The target is a bacterial GCN5 N-acetyltransferase.

Target sequence: MLPLLYKYYSSGIWLTDDERDLVGVAYFAPERMTEGTWNLYLIAIHPKYQKRGRGTALLAQIEKMLVERGERILLVETSGLESFKYVRDFYHKCGFEEEARIRDFYQVGEDKIVFRKVLVT

Starting nanobody, numbered sequentially along the chain: EVQLVESGGGTVQPGGSLRLSCEVSGTDFKINLYGWDRQAPGKQRELVATILGGSRISYADSVKGRFAISRDKDKNTVYLEMNNLKPEDTAVYYCDVVTDGGGYFLGDLSWGQGTQVTVSS

Modelled complex:
């Protein structure tokens, strides 16, 4: 079992292990002109450490931090393409719900899907 | 396979300047994040600077106002301008990238071998 160390920088989190490798990173920020709405722009795990719940753990830590700060909503976006279904399934598994679809947002034929999770204790 | 080559490290006196470069190759995927982190002997790896999506820049408090991150869109190259260097900036500096290996979420985090920066009188 690898110990996890979380370091917070403005809007980022680093994960490390006993070998001092960078395990993963996430970047998130408050949505402009809102009170308590945040966007998760990026979450990534080094391939060496994937498939061991590290993505779920990092996301849970982000949510915990935001809940402790009294924030209300976390949004995340991804592609509507079939090849991204596993990403959409991951968000559903983590308690997010599909909130919006913006057609052809990334390019013709590639919609943006916005997922939303309410942050309550 | 993503390949990263850091360069520009070296030894300088306190108050000096260096420019680090990182050239990224070996991927057709969009690079969502460029960044720099560093590790001093016996310390945890720490985030220095990031540029997300070409426009969202973040710095560690310890380097804000002294370091500047930038990128060249055409060359998949990221830079770190380091000014007013201090002995506590001595570390191995690593270039980080996150590629869109199928979406904005669950991307692949990669880093290079690092380049040594030494600040000593």
């Amino acid at each position: 079992m690898l110990p996890l160390l979380y370091k917070y920088y403005s809007s980022g989190i680093w994960l490390t292990d006993d070998e001092r490798d960078l395990v993963g990173v996430a970047y998130f920020a408050p949505e402009r002109m809102t009170e308590g709405t945040w966007n998760l722009y990026l979450i990534a795990i080094h391939p060496k450490y994937q498939k061991r719940g590290r993505g779920t753990a990092l996301l849970a830590q982000i949510e915990k931090m935001l809940v402790e700060r009294g924030e209300r909503i976390l949004l995340v976006e991804t592609s509507g393409l079939e090849s991204f279904k596993y990403v959409r399934d991951f968000y559903h598994k983590c308690g997010f719900e599909e909130e919006a679809r913006i057609r052809d947002f990334y390019q013709v034929g590639e919609d943006k899907i916005v997922f939303r999770k309410v942050l309550v204790t | 396979e993503v390949q990263l080559v850091e360069s520009g490290g070296g030894t300088v006196q306190p108050g000096g300047s260096l420019r680090l470069s990182c050239e990224v190759s070996g991927t057709d995927f969009k690079i969502n994040l460029y960044g720099w982190d560093r590790q001093a002997p016996g310390k945890q790896r720490e985030l220095v600077a990031t540029i997300l999506g070409g426009s969202r820049i973040s710095y560690a408090d310890s380097v804000k106002g002294r370091f500047a991150i930038s990128r060249d869109k055409d060359k998949n190259t990221v830079y770190l301008e380091m000014n007013n260097l201090k002995p506590e900036d001595t570390a191995v500096y690593y270039c980080d990238v996150v590629t869109d290996g199928g979406g904005y979420f669950l991307g692949d985090l990669s880093w290079g071998q690092g380049t040594q920066v030494t600040v000593s009188s």

All structures and binding effects described here, however plausible, come from computation and have not been measured.

The starting nanobody is the first reference. Its L106, in CDR3, packs against target F90 and forms a backbone hydrogen bond with target I43. What does the mutation L106Q do?

Result: It is predicted to be deleterious, and the mutant cannot be placed reliably on the target. A polar amide may be a poor substitute for leucine against F90 in this version of the loop.

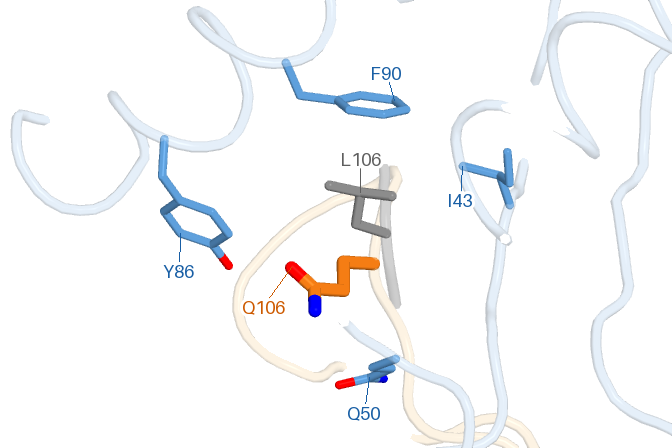
L106Q is shown with target I43, Q50, Y86 and F90, the old side chain in gray, the new in orange and target residues in blue. Only one of the repeated predictions is pictured each time, with dashes for its possible hydrogen bonds; the discussion ignores those that don't recur across predictions.

In the binder, CDR2 residue L52 rests on target Y27 and L42, while in CDR3, G101 grazes target Y86 and Y104 meets target Y106. How does L52V+G101Y+Y104H fare?

Result: This mutant is inferior by the score and has no dependable pose. Shortening the leucine could weaken its hydrophobic packing, but the three effects cannot be separated.

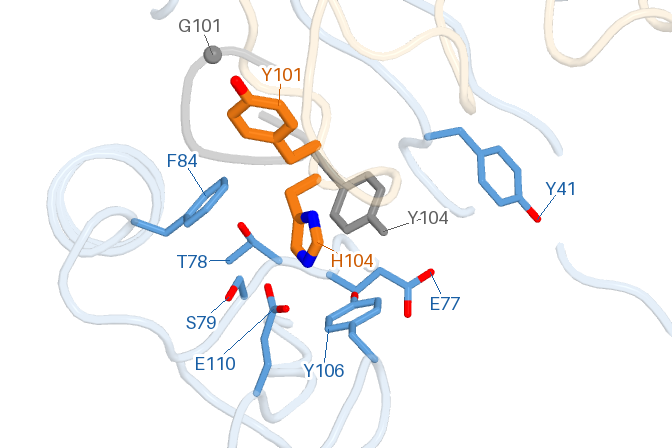
Y104H and G101Y are shown near target Y41, E77, F84 and Y106.

Binder G101 has only its faint contact with target Y86. What follows from G101S?

Result: The mutation is predicted to be beneficial, and the mutant becomes the reference. S101 makes no lasting target contact, but framework W111 gains a hydrogen bond to the backbone of target L22. The benefit is probably indirect, perhaps because serine restricts a flexible, glycine-rich loop.

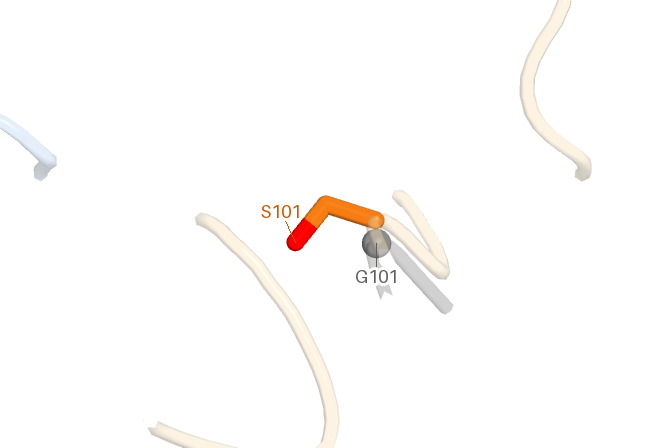
G101S is shown, with no target residue close enough to draw.

Binder L52 now lies against W14, Y27 and L42 on the target's strands. What is the effect of L52P?

Result: A strongly deleterious effect is predicted, with no reliable pose. Proline lacks leucine's reach toward this hydrophobic patch and may also distort CDR2.

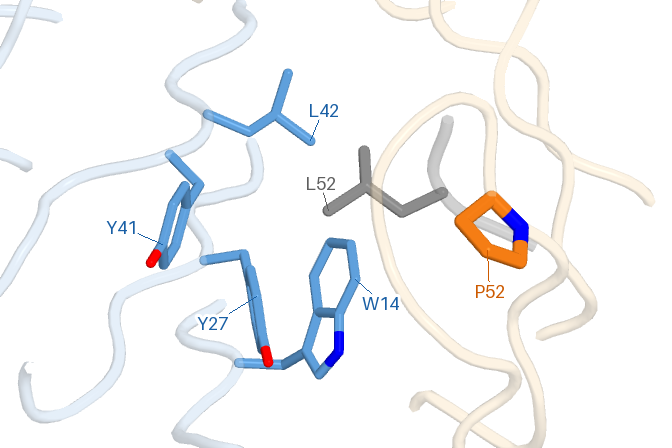
L52P is shown with target W14, Y27, Y41 and L42.

Binder R56, in CDR2, leans on target Y27, whereas G103 and Y104 have no steady partners in this reference. How does R56S+G103M+Y104F compare?

Result: By the score it is far inferior, and its placement is uncertain. Serine may be too short to cover Y27, or the loop may need glycine's flexibility at 103; no single mutation can be blamed.

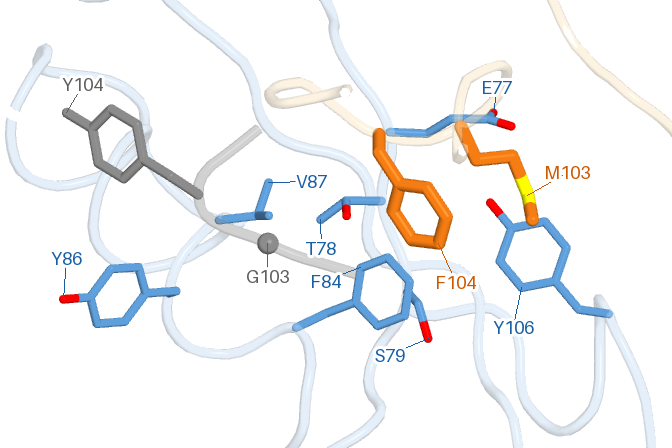
Y104F and G103M are laid onto the earlier design's pose, near target E77, F84, Y86 and Y106.

Binder F105, in CDR3, packs against target F90. What happens with F105H?

Result: The mutation is predicted to be strongly deleterious, and no convincing pose emerges. With the loop arranged as it is here, the smaller, more polar ring may fail to replace phenylalanine's hydrophobic contact.

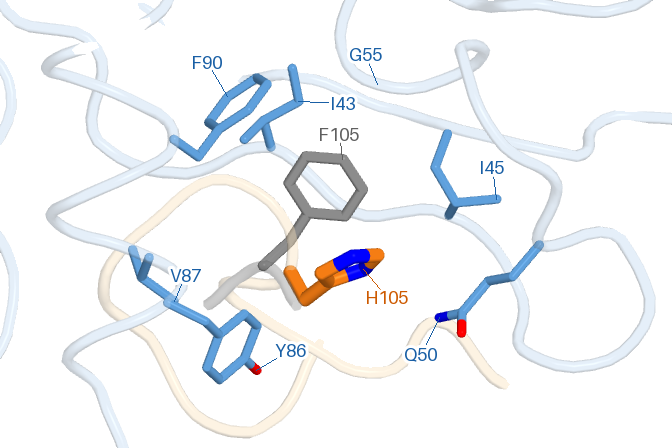
F105H is shown near target I43, Y86, V87 and F90.

Binder G102, in CDR3, only brushes F84 in a target loop. What does G102K bring?

Result: The mutant is superior by the score, so the reference now carries G101S+G102K. The lysine also just brushes F84, but binder L106 gains packing against target Y86. Replacing another glycine may help by settling the loop, since the new side chain itself touches so little.

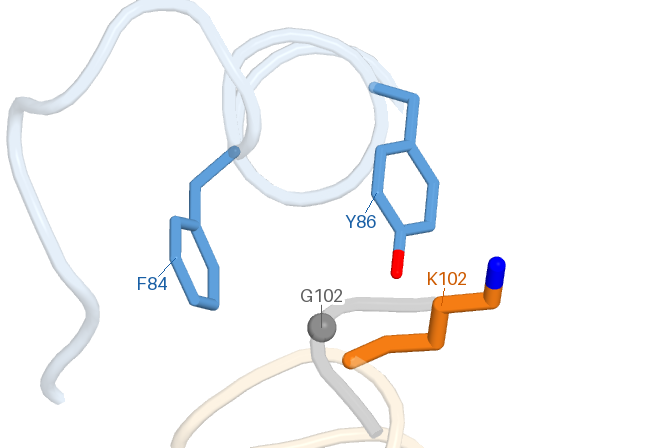
G102K is shown with target F84 and Y86.

In this reference, binder F105 sits among target I43, V87, F90 and Y91. What does F105H do in these surroundings?

Result: Here it is predicted to be neutral, and the reference stays. H105 makes only light contact with target I43, V87 and Y91. The same mutation was costly before G102K, which suggests that the needs of position 105 depend on the rest of the loop.

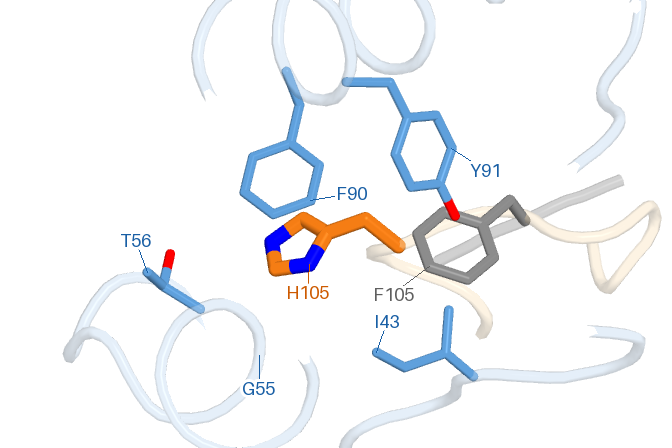
F105H is shown near target I43, F90 and Y91, with the old binder laid onto the new pose.

Binder L109, in CDR3, nestles against target L22, G24, V25, A44 and I45, and its backbone hydrogen-bonds to I45. How does L109Y fare?

Result: The prediction is strongly deleterious. Tyrosine keeps these contacts, but the pose shifts: binder F105 loses target I43 and Y91, and binder L106 loses target Y86. The larger ring probably fits only by displacing the binder.

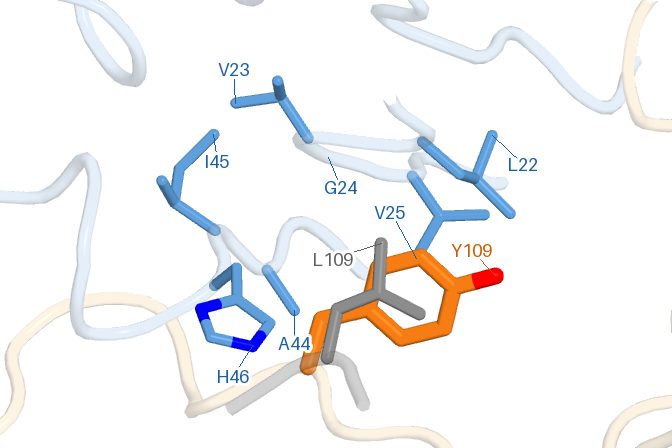
L109Y is shown with target L22, G24, V25, A44 and I45.

Binder L106 now packs against target Y86 and retains its backbone bond to target I43. What is the effect of L106Q on this reference?

Result: The score is essentially unchanged, and the mutation is not kept. Q106 lightly touches target I43, V87 and Y91, while binder F105 loses its packing on I43, F90 and Y91. The contacts do not explain why those losses cost so little.

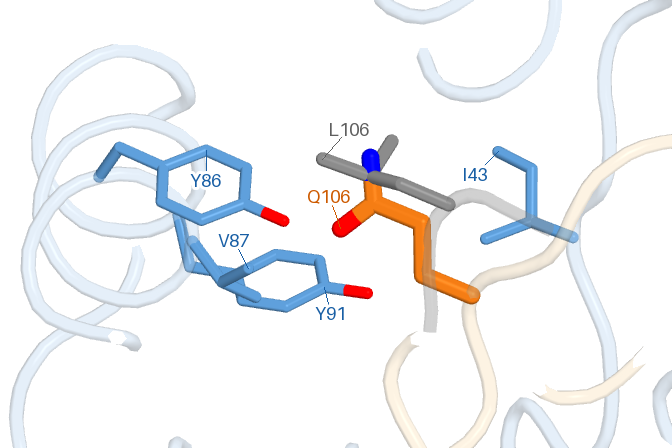
L106Q is shown with target I43, Y86, V87 and Y91.

Binder L33, in CDR1, contacts target W14 and L42; binder L52 contacts target Y27 and L42; and binder R56 contacts Y27. What comes of L33R+L52M+R56V?

Result: The mutant is far inferior by the score. R33 keeps only L42, M52 keeps only Y27, and V56 has no steady partner. Binder L47 also loses target T16, and binder F105 trades target I43 and F90 for E77. Thinner coverage of the hydrophobic strand surface is a likely cause, though the blame cannot be apportioned.

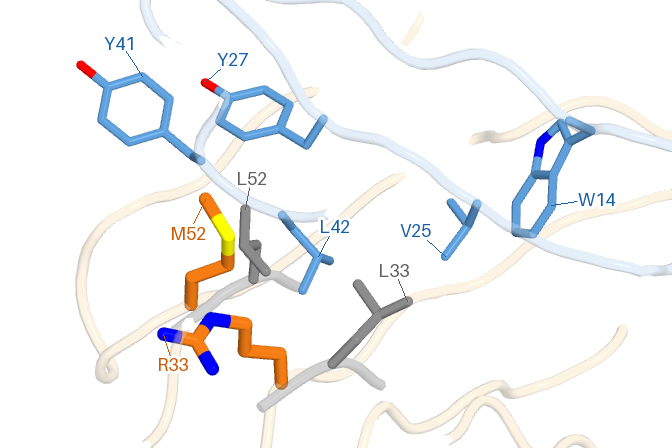
L52M and L33R are shown near target W14, Y27 and L42.

Binder L109 spans target L22, G24 and V25 on one side and A44 and I45 on the other. What does L109V do?

Result: It is predicted to be strongly deleterious. Valine touches target A44, I45 and H46, but loses L22, G24, V25 and the backbone bond to I45; binder L106 also leaves target Y86. Together with the tyrosine mutant, this suggests a site closely matched to leucine's size and shape.

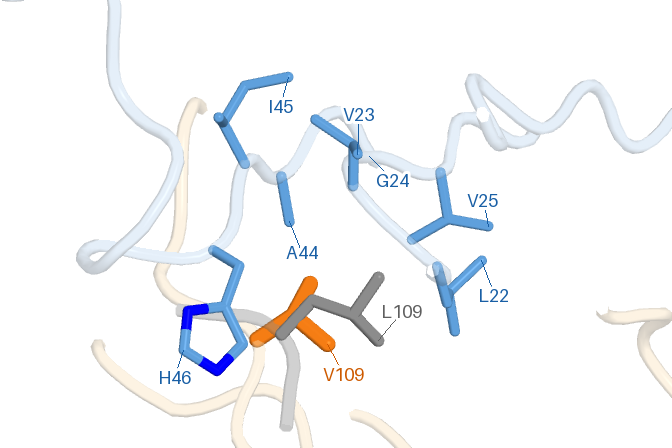
L109V is shown with target L22, G24, V25, A44, I45 and H46.

Binder L52 packs on target Y27 and L42, binder F105 on target I43, V87, F90 and Y91, and binder G107 makes backbone hydrogen bonds with target I43 and I45. How does L52R+F105L+G107R compare?

Result: It ranks as far inferior by the score, without a trustworthy pose. Arginine could put charge into the hydrophobic patch at 52 or crowd the backbone pairing at 107, but neither is tested alone.

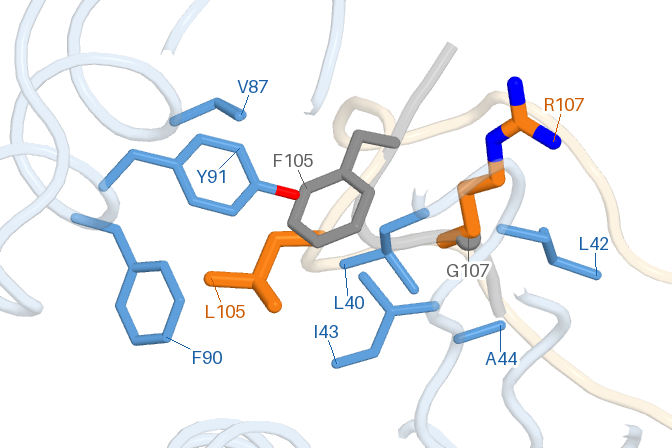
F105L and G107R are shown near target I43, A44, V87, F90 and Y91.

Binder Y104 has only glancing contact with target Y41 and F84. What follows from Y104P?

Result: The mutation is predicted to be neutral and is not adopted. P104 packs against target T78 and Y106, and binder L106 gains packing on target I43, while binder F105 loses I43, F90 and Y91. Proline appears to rearrange the loop, with gains and losses roughly balanced.

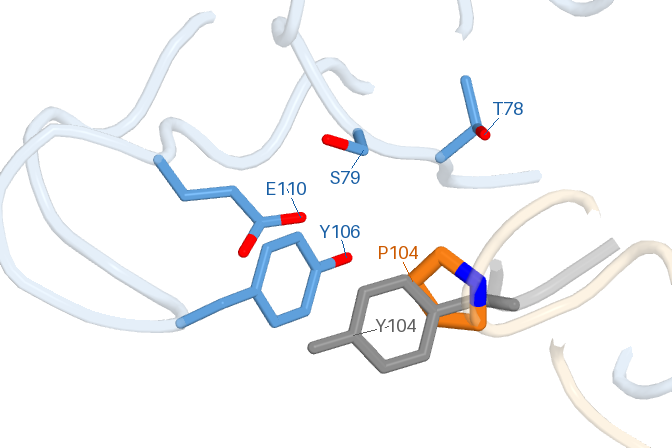
Y104P is shown with target T78, S79, Y106 and E110.

Binder F105 occupies the hydrophobic cluster of target I43, V87, F90 and Y91. What does F105L do by itself?

Result: Its predicted effect is neutral, leaving the reference in place. L105 packs against target E77 instead, and binder L106 loses target Y86. This loop apparently has more than one comparable arrangement and does not depend on phenylalanine in that cluster.

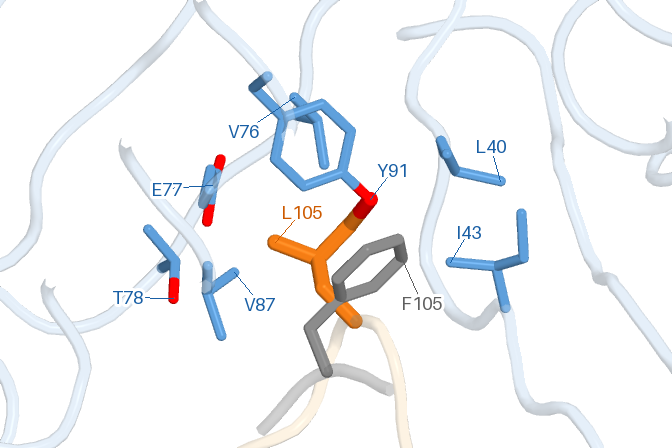
F105L is shown near target I43, E77, V87 and Y91.

Binder L33 lies on target W14 and L42, and binder S58, in CDR2, hydrogen-bonds to W14. In CDR3, D108 packs on target P47 and hydrogen-bonds to target Q50. How does L33Q+S58T+D108P fare?

Result: The combination is predicted to be strongly deleterious and yields no reliable pose. Proline cannot reproduce aspartate's side-chain hydrogen bonding, and glutamine makes a hydrophobic contact polar; either could contribute, as could the threonine.

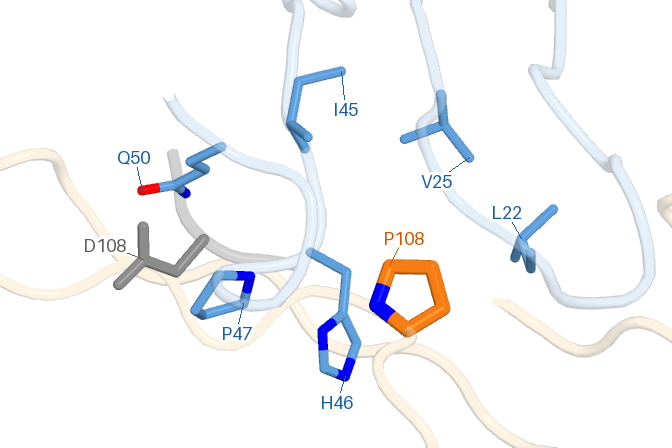
D108P is laid onto the earlier design's pose, near target H46, P47 and Q50.

Binder D108 touches target P47 and bonds to target Q50. What is the effect of D108E, which has the same charge on a longer side chain?

Result: The mutant is inferior by the score. E108 keeps P47 but loses the bond to Q50. Binder F105 moves from target I43 and F90 to E77 and T78, and binder S58 gains packing on target W14. Aspartate's length, beyond its charge, seems to suit Q50.

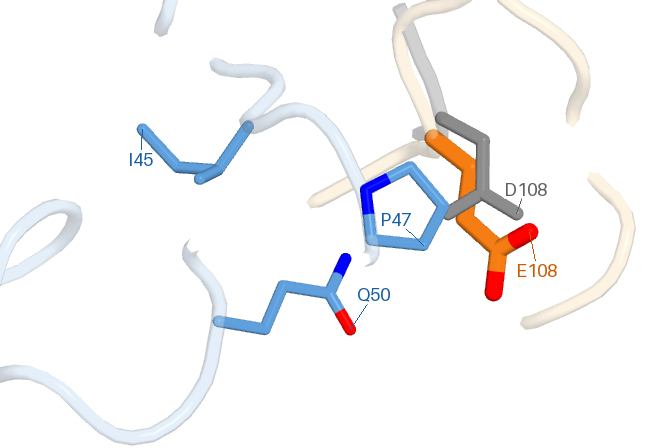
D108E is shown with target I45, P47 and Q50.

Binder Y104 grazes target Y41 and F84, binder F105 packs on target I43, V87, F90 and Y91, and binder L106 touches target Y86 and bonds to the I43 backbone. What does Y104P+F105H+L106Q do?

Result: The combination is predicted to be beneficial and becomes the reference. P104 packs against target S79 and Y106. H105 takes over the backbone pairing with target I43, and both packs against and hydrogen-bonds to target Y41 (through the backbone of Y41), E77 and Y106. Q106 packs on target V87 and Y91 and hydrogen-bonds to T78, Y91 and the E77 backbone. Binder K102 gains a hydrogen bond to target Q50, while binder G107 loses its backbone bond to target I45.

Each mutation alone was neutral on the same reference, so they appear to cooperate. Proline may set a loop shape in which both polar side chains find partners.

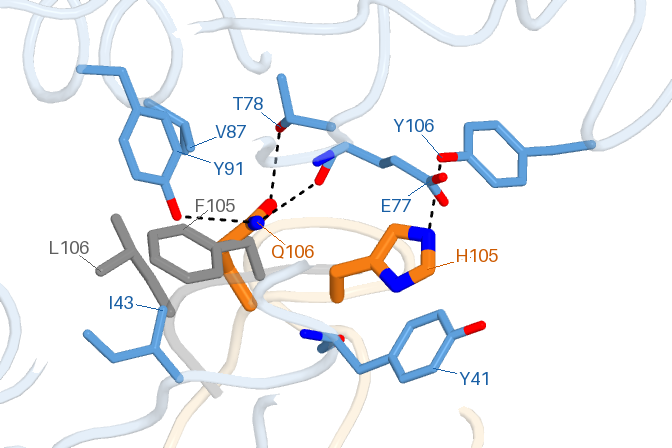
F105H and L106Q are shown with target Y41, I43, E77, T78, V87, Y91 and Y106.

The best design carries G101S+G102K+Y104P+F105H+L106Q. It is far superior to the start by the score, and its interface is predicted with confidence.

Final sequence: EVQLVESGGGTVQPGGSLRLSCEVSGTDFKINLYGWDRQAPGKQRELVATILGGSRISYADSVKGRFAISRDKDKNTVYLEMNNLKPEDTAVYYCDVVTDSKGPHQGDLSWGQGTQVTVSS

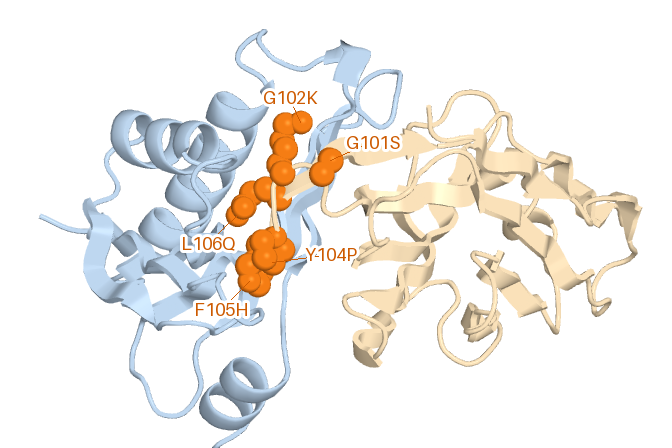
The whole final complex is shown with the target in pale blue, the binder in pale orange and the changed side chains as orange spheres.

Against this target, the predictions favor hydrophobic coverage of the strand surface at W14, Y27 and L42. Binder L33, L47, L52 and V98 supply it, supported by R56 on Y27 and hydrogen bonds from T50 and S58 to W14. Every mutant altering 33, 52 or 56 scores worse, although only L52P isolates one position.

They also favor a CDR3 that pairs its backbone with target I43 and I45. Leucine suits binder position 109, where both tyrosine and valine are costly, and aspartate suits 108, where glutamate loses target Q50. Framework W111 covers the nearby target D21, L22 and H46.

Toward the loop's tip, the predictions favor serine and lysine over glycine at binder 101 and 102, and P104, H105 and Q106 as a set, hydrogen-bonding around target E77, T78, Y91 and Y106. They argue against proline at 52, resizing 108 or 109, and introducing polar residues at 105 or 106 without a loop that gives them partners.